A valine on a β-strand of eukaryotic small nuclear ribonucleoprotein G offered a binder two kinds of contact at once: a backbone to pair with and a nonpolar side chain to cover. This protein was the target for a minibinder of 78 residues.

Target sequence: MSKAHPPELKKFMDKKLSMKLNGGRHVQGILRGFDPFMNLVIDECVEMATSGQQNNIGMVVIRGSSIIMLEALQRV

Starting binder: MPPGYRLKILRKFRDPETGDQIRLKAIYDRDDPDAAPILRIQAERDGESRPLSRAEFRKYAARFNRDLPPDMRLPQFD

Co-folded model of the target and the binder:
Amino acid sequence: MSKAHPPELKKFMDKKLSMKLNGGRHVQGILRGFDPFMNLVIDECVEMATSGQQNNIGMVVIRGSSIIMLEALQRV
Amino acid sequence: MPPGYRLKILRKFRDPETGDQIRLKAIYDRDDPDAAPILRIQAERDGESRPLSRAEFRKYAARFNRDLPPDMRLPQFD
């Protein structure tokens, strides 16, 4: 049974987040919006390549089902 | 972008107010085909990508949602 409480995404609004996704993908960006299903709108999204190269992919949607780990890089 | 990612254009339209080409793209992990893709809205003017504001993203996501099945719809937020 999943948690009854969603993460408190409101406190992460406009904060830079680090997100580990399925498939070993790692992205960072600024939370600009979310919905009740934990779909996130991330601005200035940068994908952290395994080579160490960072690729700016802009403003994106990340599905909640893709997120393994999420943390704020700024104090919340 | 490392090899192992695949891009696909899912939908597109032209914004009649600006003339920009607006594309909804999916970024798939080639090594994990079951992983949900990262979805990007890209606005292009004169062959050049431009950044989106929050309001523009909201507008274009709503437009794409008219043509997307319910289980693929993009988030709506204030």
């Amino acid at each position: 049974m999943s948690k009854a409480h969603p993460p408190e995404l409101k406190k992460f609004m406009d904060k830079k987040l680090s997100m580990k996704l399925n498939g070993g993908r790692h992205v960072q960006g600024i939370l600009r919006g979310f919905d009740p299903f934990m779909n996130l709108v991330i601005d200035e999204c940068v994908e952290m390549a395994t080579s160490g190269q960072q690729n700016n992919i802009g403003m994106v949607v990340i599905r909640g089902s893709s997120i393994i780990m999420l943390e704020a890089l700024q104090r919340v | 972008m490392p090899p192992g990612y695949r891009l696909k254009i899912l939908r597109k339209f032209r914004d009649p107010e600006t003339g920009d080409q607006i594309r909804l793209k999916a970024i798939y992990d080639r090594d994990d085909p079951d992983a949900a893709p990262i979805l990007r809205i890209q606005a292009e003017r004169d062959g050049e990508s431009r950044p989106l504001s929050r309001a523009e993203f909201r507008k274009y996501a709503a437009r794409f949602n008219r043509d997307l099945p319910p289980d693929m719809r993009l988030p709506q937020f204030d």

All structures and effects described here came from structure prediction, and binding was never measured.

The valine, target V61, paired its backbone with binder L39, while binder F57 and P75 covered its side chain. Target V41 and M59 extended this nonpolar patch, and target I57 and V60 met binder I38 and R40. Each mutant was made from, and compared with, the best design so far, called the reference. Initially this was the starting binder.

The first mutant, F57L with F77E, ranked far worse. Binder F57 had reached from the helix across target V41, M59 and V61, and binder F77 had rested on target G33 and V41. The mutant could not be placed reliably on the target. Shrinking one ring and exchanging the other for a carboxylate probably left the patch poorly covered.

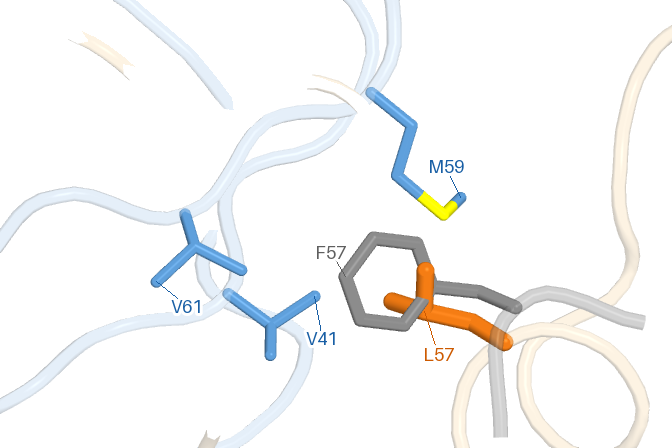
Binder mutation F57L beside target V41, M59 and V61, with the old side chain gray, the new one orange and target residues blue. Here and below, any dashes link polar atoms that lie close in one sampled model; only those that persist from model to model count as bonds in the text.

A35M with A36L was predicted to be neutral and was not kept. In this binder loop, M35 settled against target N22, which alanine had only grazed. Binder L36 still met target R63 but lacked the backbone hydrogen bonds that A36 had made to target R25 and S66. The gain and losses may have offset each other.

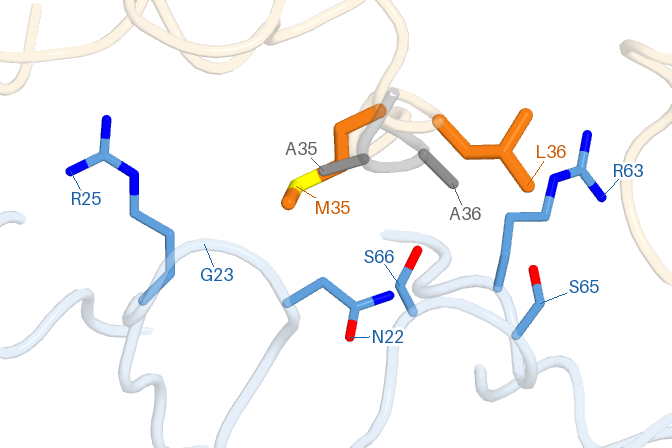
Binder mutations A35M and A36L near target N22, R25, R63 and S66.

With I27L, F57Y, D67E and F77I, computed binding went up, and this mutant became the reference. Binder Y57 preserved the aromatic cover over target V41, M59 and V61. Binder I77 kept target V41 and exchanged G33 for R32, while binder P75 gained target F34 and V41. Binder L27 lost its packing against target I57, and position 67 made no lasting contact in either form. A closer fit of the C-terminal loop may have outweighed lost hydrogen bonds to target E47 and I57, but no single mutation could be credited.

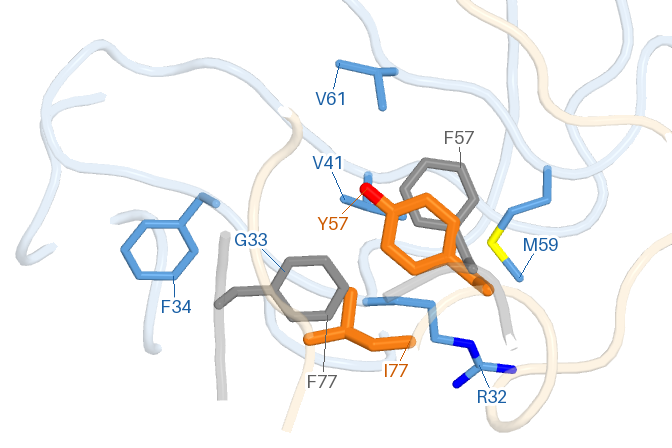
Binder mutations F57Y and F77I among target R32, F34, V41, M59 and V61.

I38A with P75R was predicted to be strongly deleterious, leaving the reference unchanged. Binder I38 had packed against target V60, and binder P75 had nestled among target F34, D35, N39, V41 and V61. No dependable complex emerged for the mutant. Alanine offers less nonpolar surface, and a long, charged arginine was probably ill suited to the niche of a compact proline.

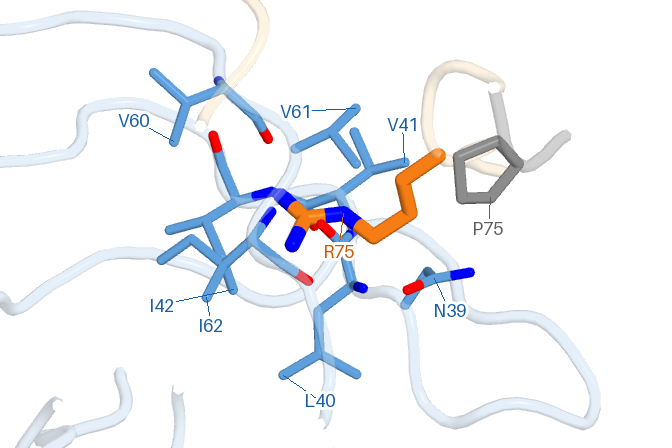
Binder mutation P75R, overlaid on the reference pose, near target N39, V41, V60 and V61.

The combination P3Y, L39N, S53M and Y57L ranked far worse and was discarded. Binder N39 still paired with target V61, as expected of a bond between backbones. Binder L57, however, reached only target M59, giving up V41 and V61. Binder Y3 lost the proline's contact with target N55, and binder M53 found no stable partner. Reduced coverage of the nonpolar patch was again a plausible cause.

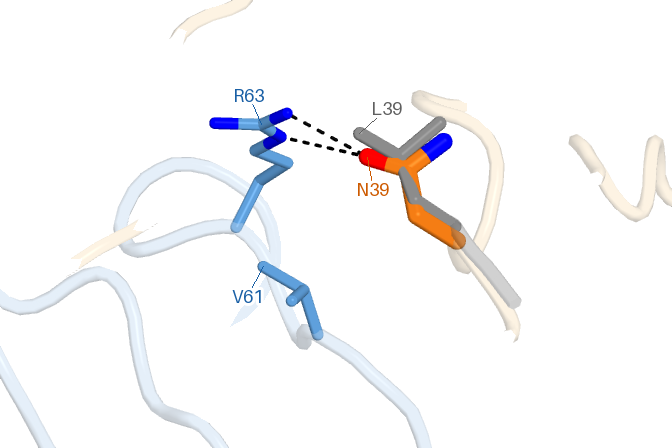
Binder mutation L39N beside target V61 and R63.

R40L with L52V was predicted to be beneficial, and both mutations entered the reference. On the binder's third strand, L40 lay against target V60 as arginine had. Binder V52 brushed target M59, where leucine had made no steady contact, and binder P2 gained target N55. Leucine may have suited target V60 because it supplied hydrocarbon without a charge, although the two mutations were not separated.

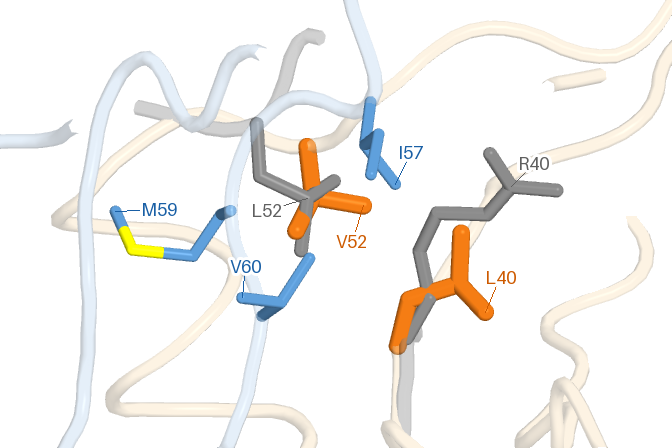
Binder mutations R40L and L52V with target I57, M59 and V60.

L39K with D78R left computed binding about the same, so neither was retained. Binder K39 maintained the backbone pairing with target V61, and the terminal binder R78 only skimmed target R32. That lysine could replace leucine suggested that position 39 contributed mainly through its backbone.

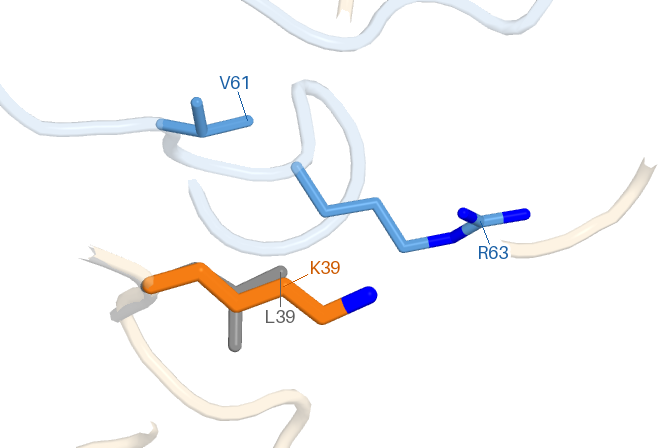
Binder mutation L39K next to target V61 and R63.

When R30Y, V52W, R54E and P75L were combined, computed binding fell steeply and the reference stood. Binder R30 and V52 had made only glancing contacts, whereas binder R54 had lain against target R32 and M59, and binder P75 had filled its niche beside target V41. Glutamate at 54 might have relieved repulsion from target R32, but the mutant had no reliable pose in which to check this. Loss of the rigid proline or crowding by tryptophan could have been responsible.

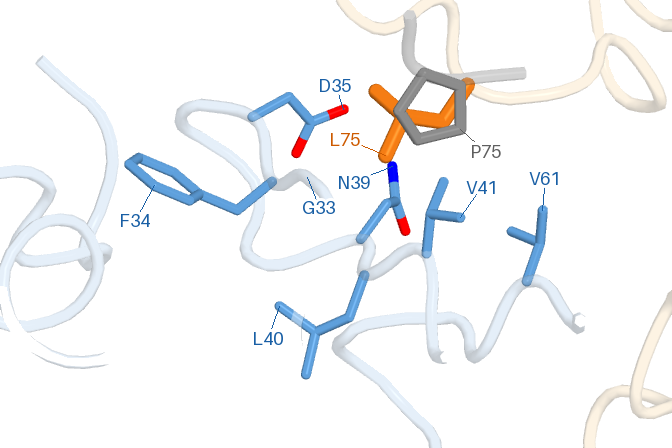
Binder mutation P75L amid target F34, D35, N39, V41 and V61.

R63V with D71A ranked level with the reference and was set aside. Binder position 63, on the helix, had no stable target contact with either side chain. Binder position 71 grazed target R63 before and after. Both seemed peripheral to the interface.

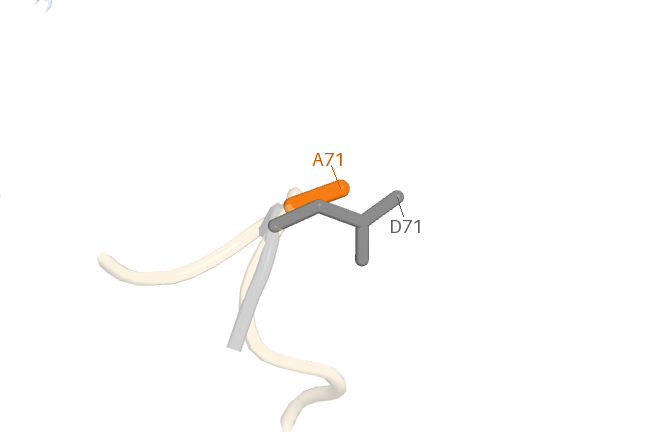
Binder mutation D71A, with no target residue near enough to draw.

The mutant carrying Y5R, L39F, L40G and I77F ranked far worse and was dropped. Binder R5 formed a salt bridge with target E47 but also brought a positive charge close to target R25, which lost contacts with binder G4 and D29. Binder G40 gave up most of the packing against target V60. Binder F39 kept the backbone pairing, and F77 added target G33. Charge repulsion and a flexible glycine within the pairing strand were the likeliest liabilities.

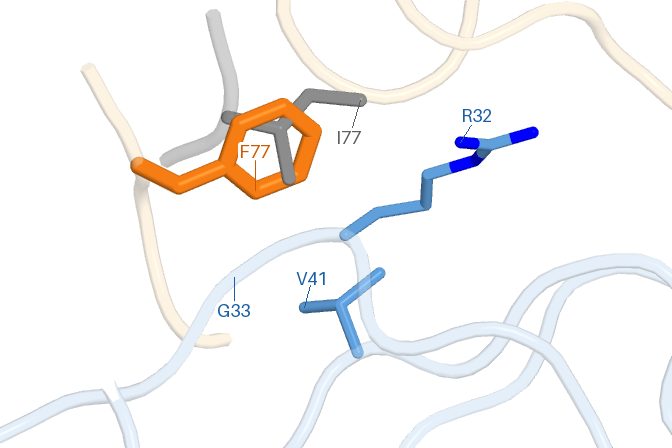
Binder mutation I77F beside target R32, G33 and V41.

L7S, K12R, Q21R and K25L together ranked better and were carried forward. These positions, on the binder's first two strands, had no persistent target contact before or after, so direct contacts did not explain the result. Elsewhere, binder I38 gained target I62 and binder L40 gained target I57 and G58, while some other contacts lapsed. The mutations may have acted indirectly on the seating of the sheet.

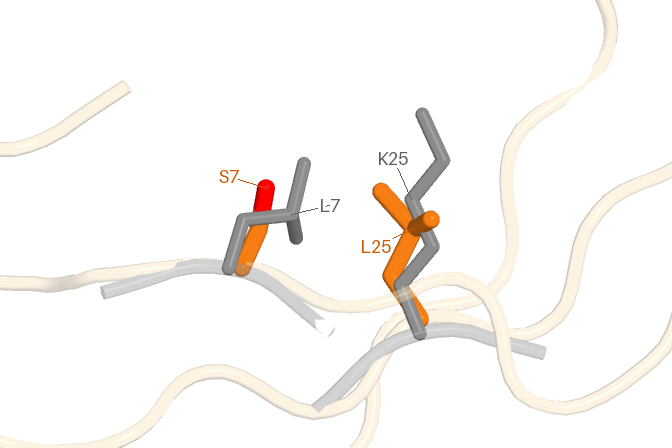
Binder mutations L7S and K25L, with no target residue within drawing range.

P2A, I38Y, Y57V and P75Y were jointly predicted to be highly deleterious and were not adopted. Binder P2 had touched target E47 and I57, binder I38 had covered target V60 and I62, and binder Y57 and P75 had shared target V41 and V61. The mutant found no convincing position on the target. Tyrosine may have been too bulky at 38 or 75, and valine too short at 57.

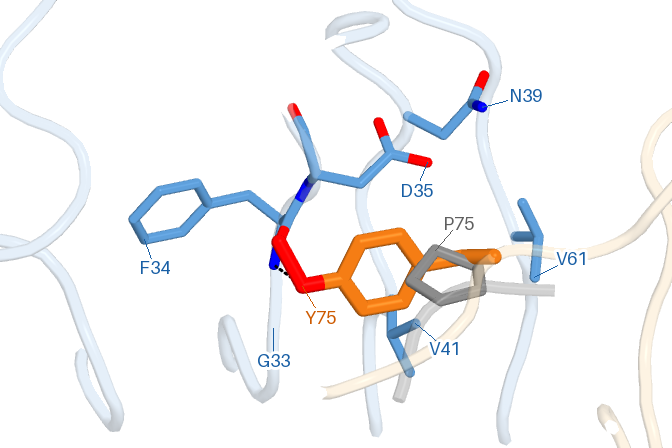
Binder mutation P75Y near target F34, D35, N39, V41 and V61.

With P2Y, P3K, Y57I and L74M, computed binding went down sharply, and the reference was retained. Isoleucine at binder position 57 contacted only target M59, just as leucine had. Binder Y2 kept target I57 but lost E47, and binder K3 made only faint contacts. Binder M74 packed against target V61, apparently without making up for the missing aromatic ring and the contacts lost by binder I38 and L40.

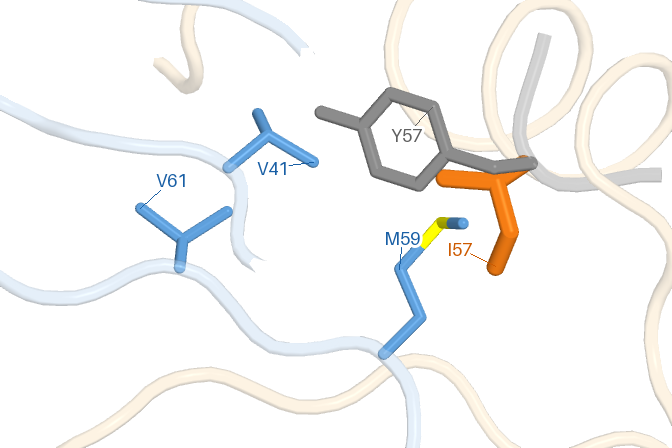
Binder mutation Y57I with target V41, M59 and V61.

L40R with Y57F, which restored two starting residues, ranked worse and was rejected. Binder F57 covered the same target residues as tyrosine. Binder R40 kept target V60 but lost I57 and G58, and the adjacent backbone hydrogen bond from binder I41 to target M59 disappeared. This agreed with a preference for leucine at 40, although a role for the tyrosine hydroxyl could not be excluded.

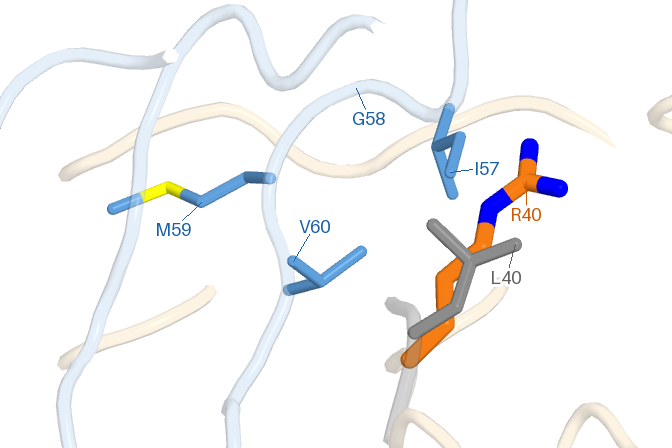
Binder mutation L40R alongside target I57, G58, M59 and V60.

L27I with R30K lowered computed binding and was not kept. Binder L27 and R30 had only brushed target I57 and R25, respectively. Binder I27 now made a backbone hydrogen bond to target R25, while K30 had no lasting contact. Target R25 meanwhile lost its hydrogen bond to binder G4 and its salt bridge with binder D29, so the new bond may have cost a more favorable polar network.

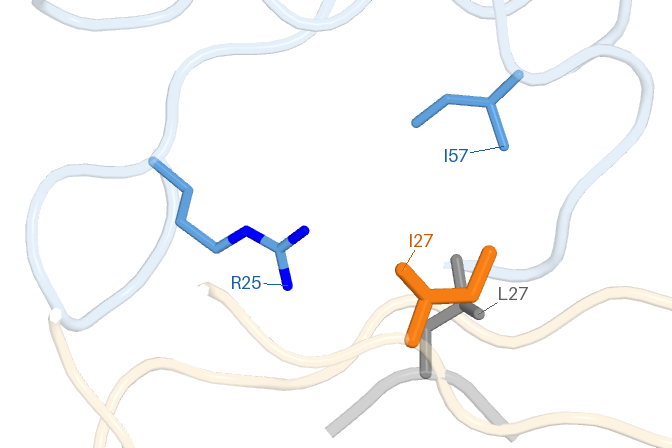
Binder mutation L27I near target R25 and I57.

The set L27I, V52L, Y57W and I77F was predicted to be deleterious, and the reference held. Binder W57 still spanned target V41, M59 and V61. Binder L52 lost the valine's packing against target M59, a residue that binder F77 now reached. Binder I27 again bonded to target R25 as binder G4 let go of it. That recurring exchange suggested a shared cause, so the decline could not be assigned to tryptophan.

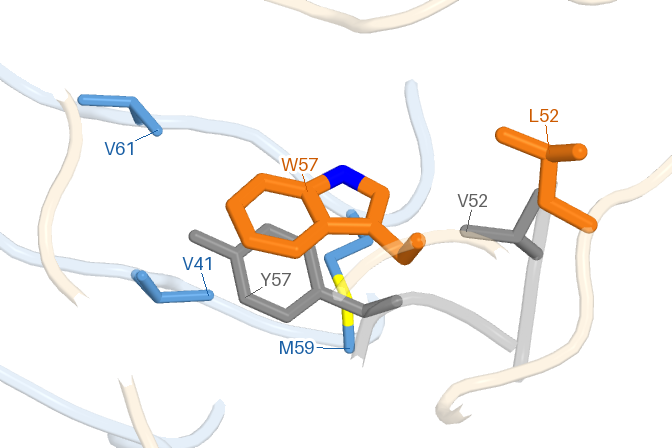
Binder mutations Y57W and V52L beside target V41, M59 and V61.

The best design overall therefore carried L7S, K12R, Q21R, K25L, I27L, R40L, L52V, F57Y, D67E and F77I. It ranked far better than the starting binder, and its interface was predicted with confidence.

Final binder: MPPGYRSKILRRFRDPETGDRIRLLALYDRDDPDAAPILLIQAERDGESRPVSRAEYRKYAARFNRELPPDMRLPQID

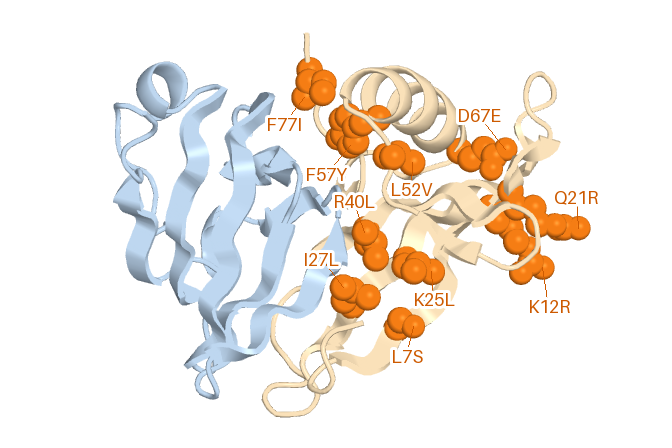
The final complex, with the target pale blue, the binder pale orange and side chains that differ from the start as orange spheres.

The predictions favored a binder strand that paired with target V61 and M59 through the backbone at positions 39 and 41, with aliphatic I38 and L40 covering target V60 and its neighbors. Over the target patch of V41, M59 and V61, they favored an aromatic ring at binder position 57, tyrosine in the best design, supported by compact P75 and β-branched V52 and I77. At the polar edge, target R25 was best served by the binder's G4 backbone and its acidic D29 and D31. The changes to avoid in the binder, all inferred from combined mutations, were aliphatic residues at 57, large replacements for P75, alanine or tyrosine at 38, glycine or arginine at 40, glutamate at 77, and those that disturbed the network around target R25.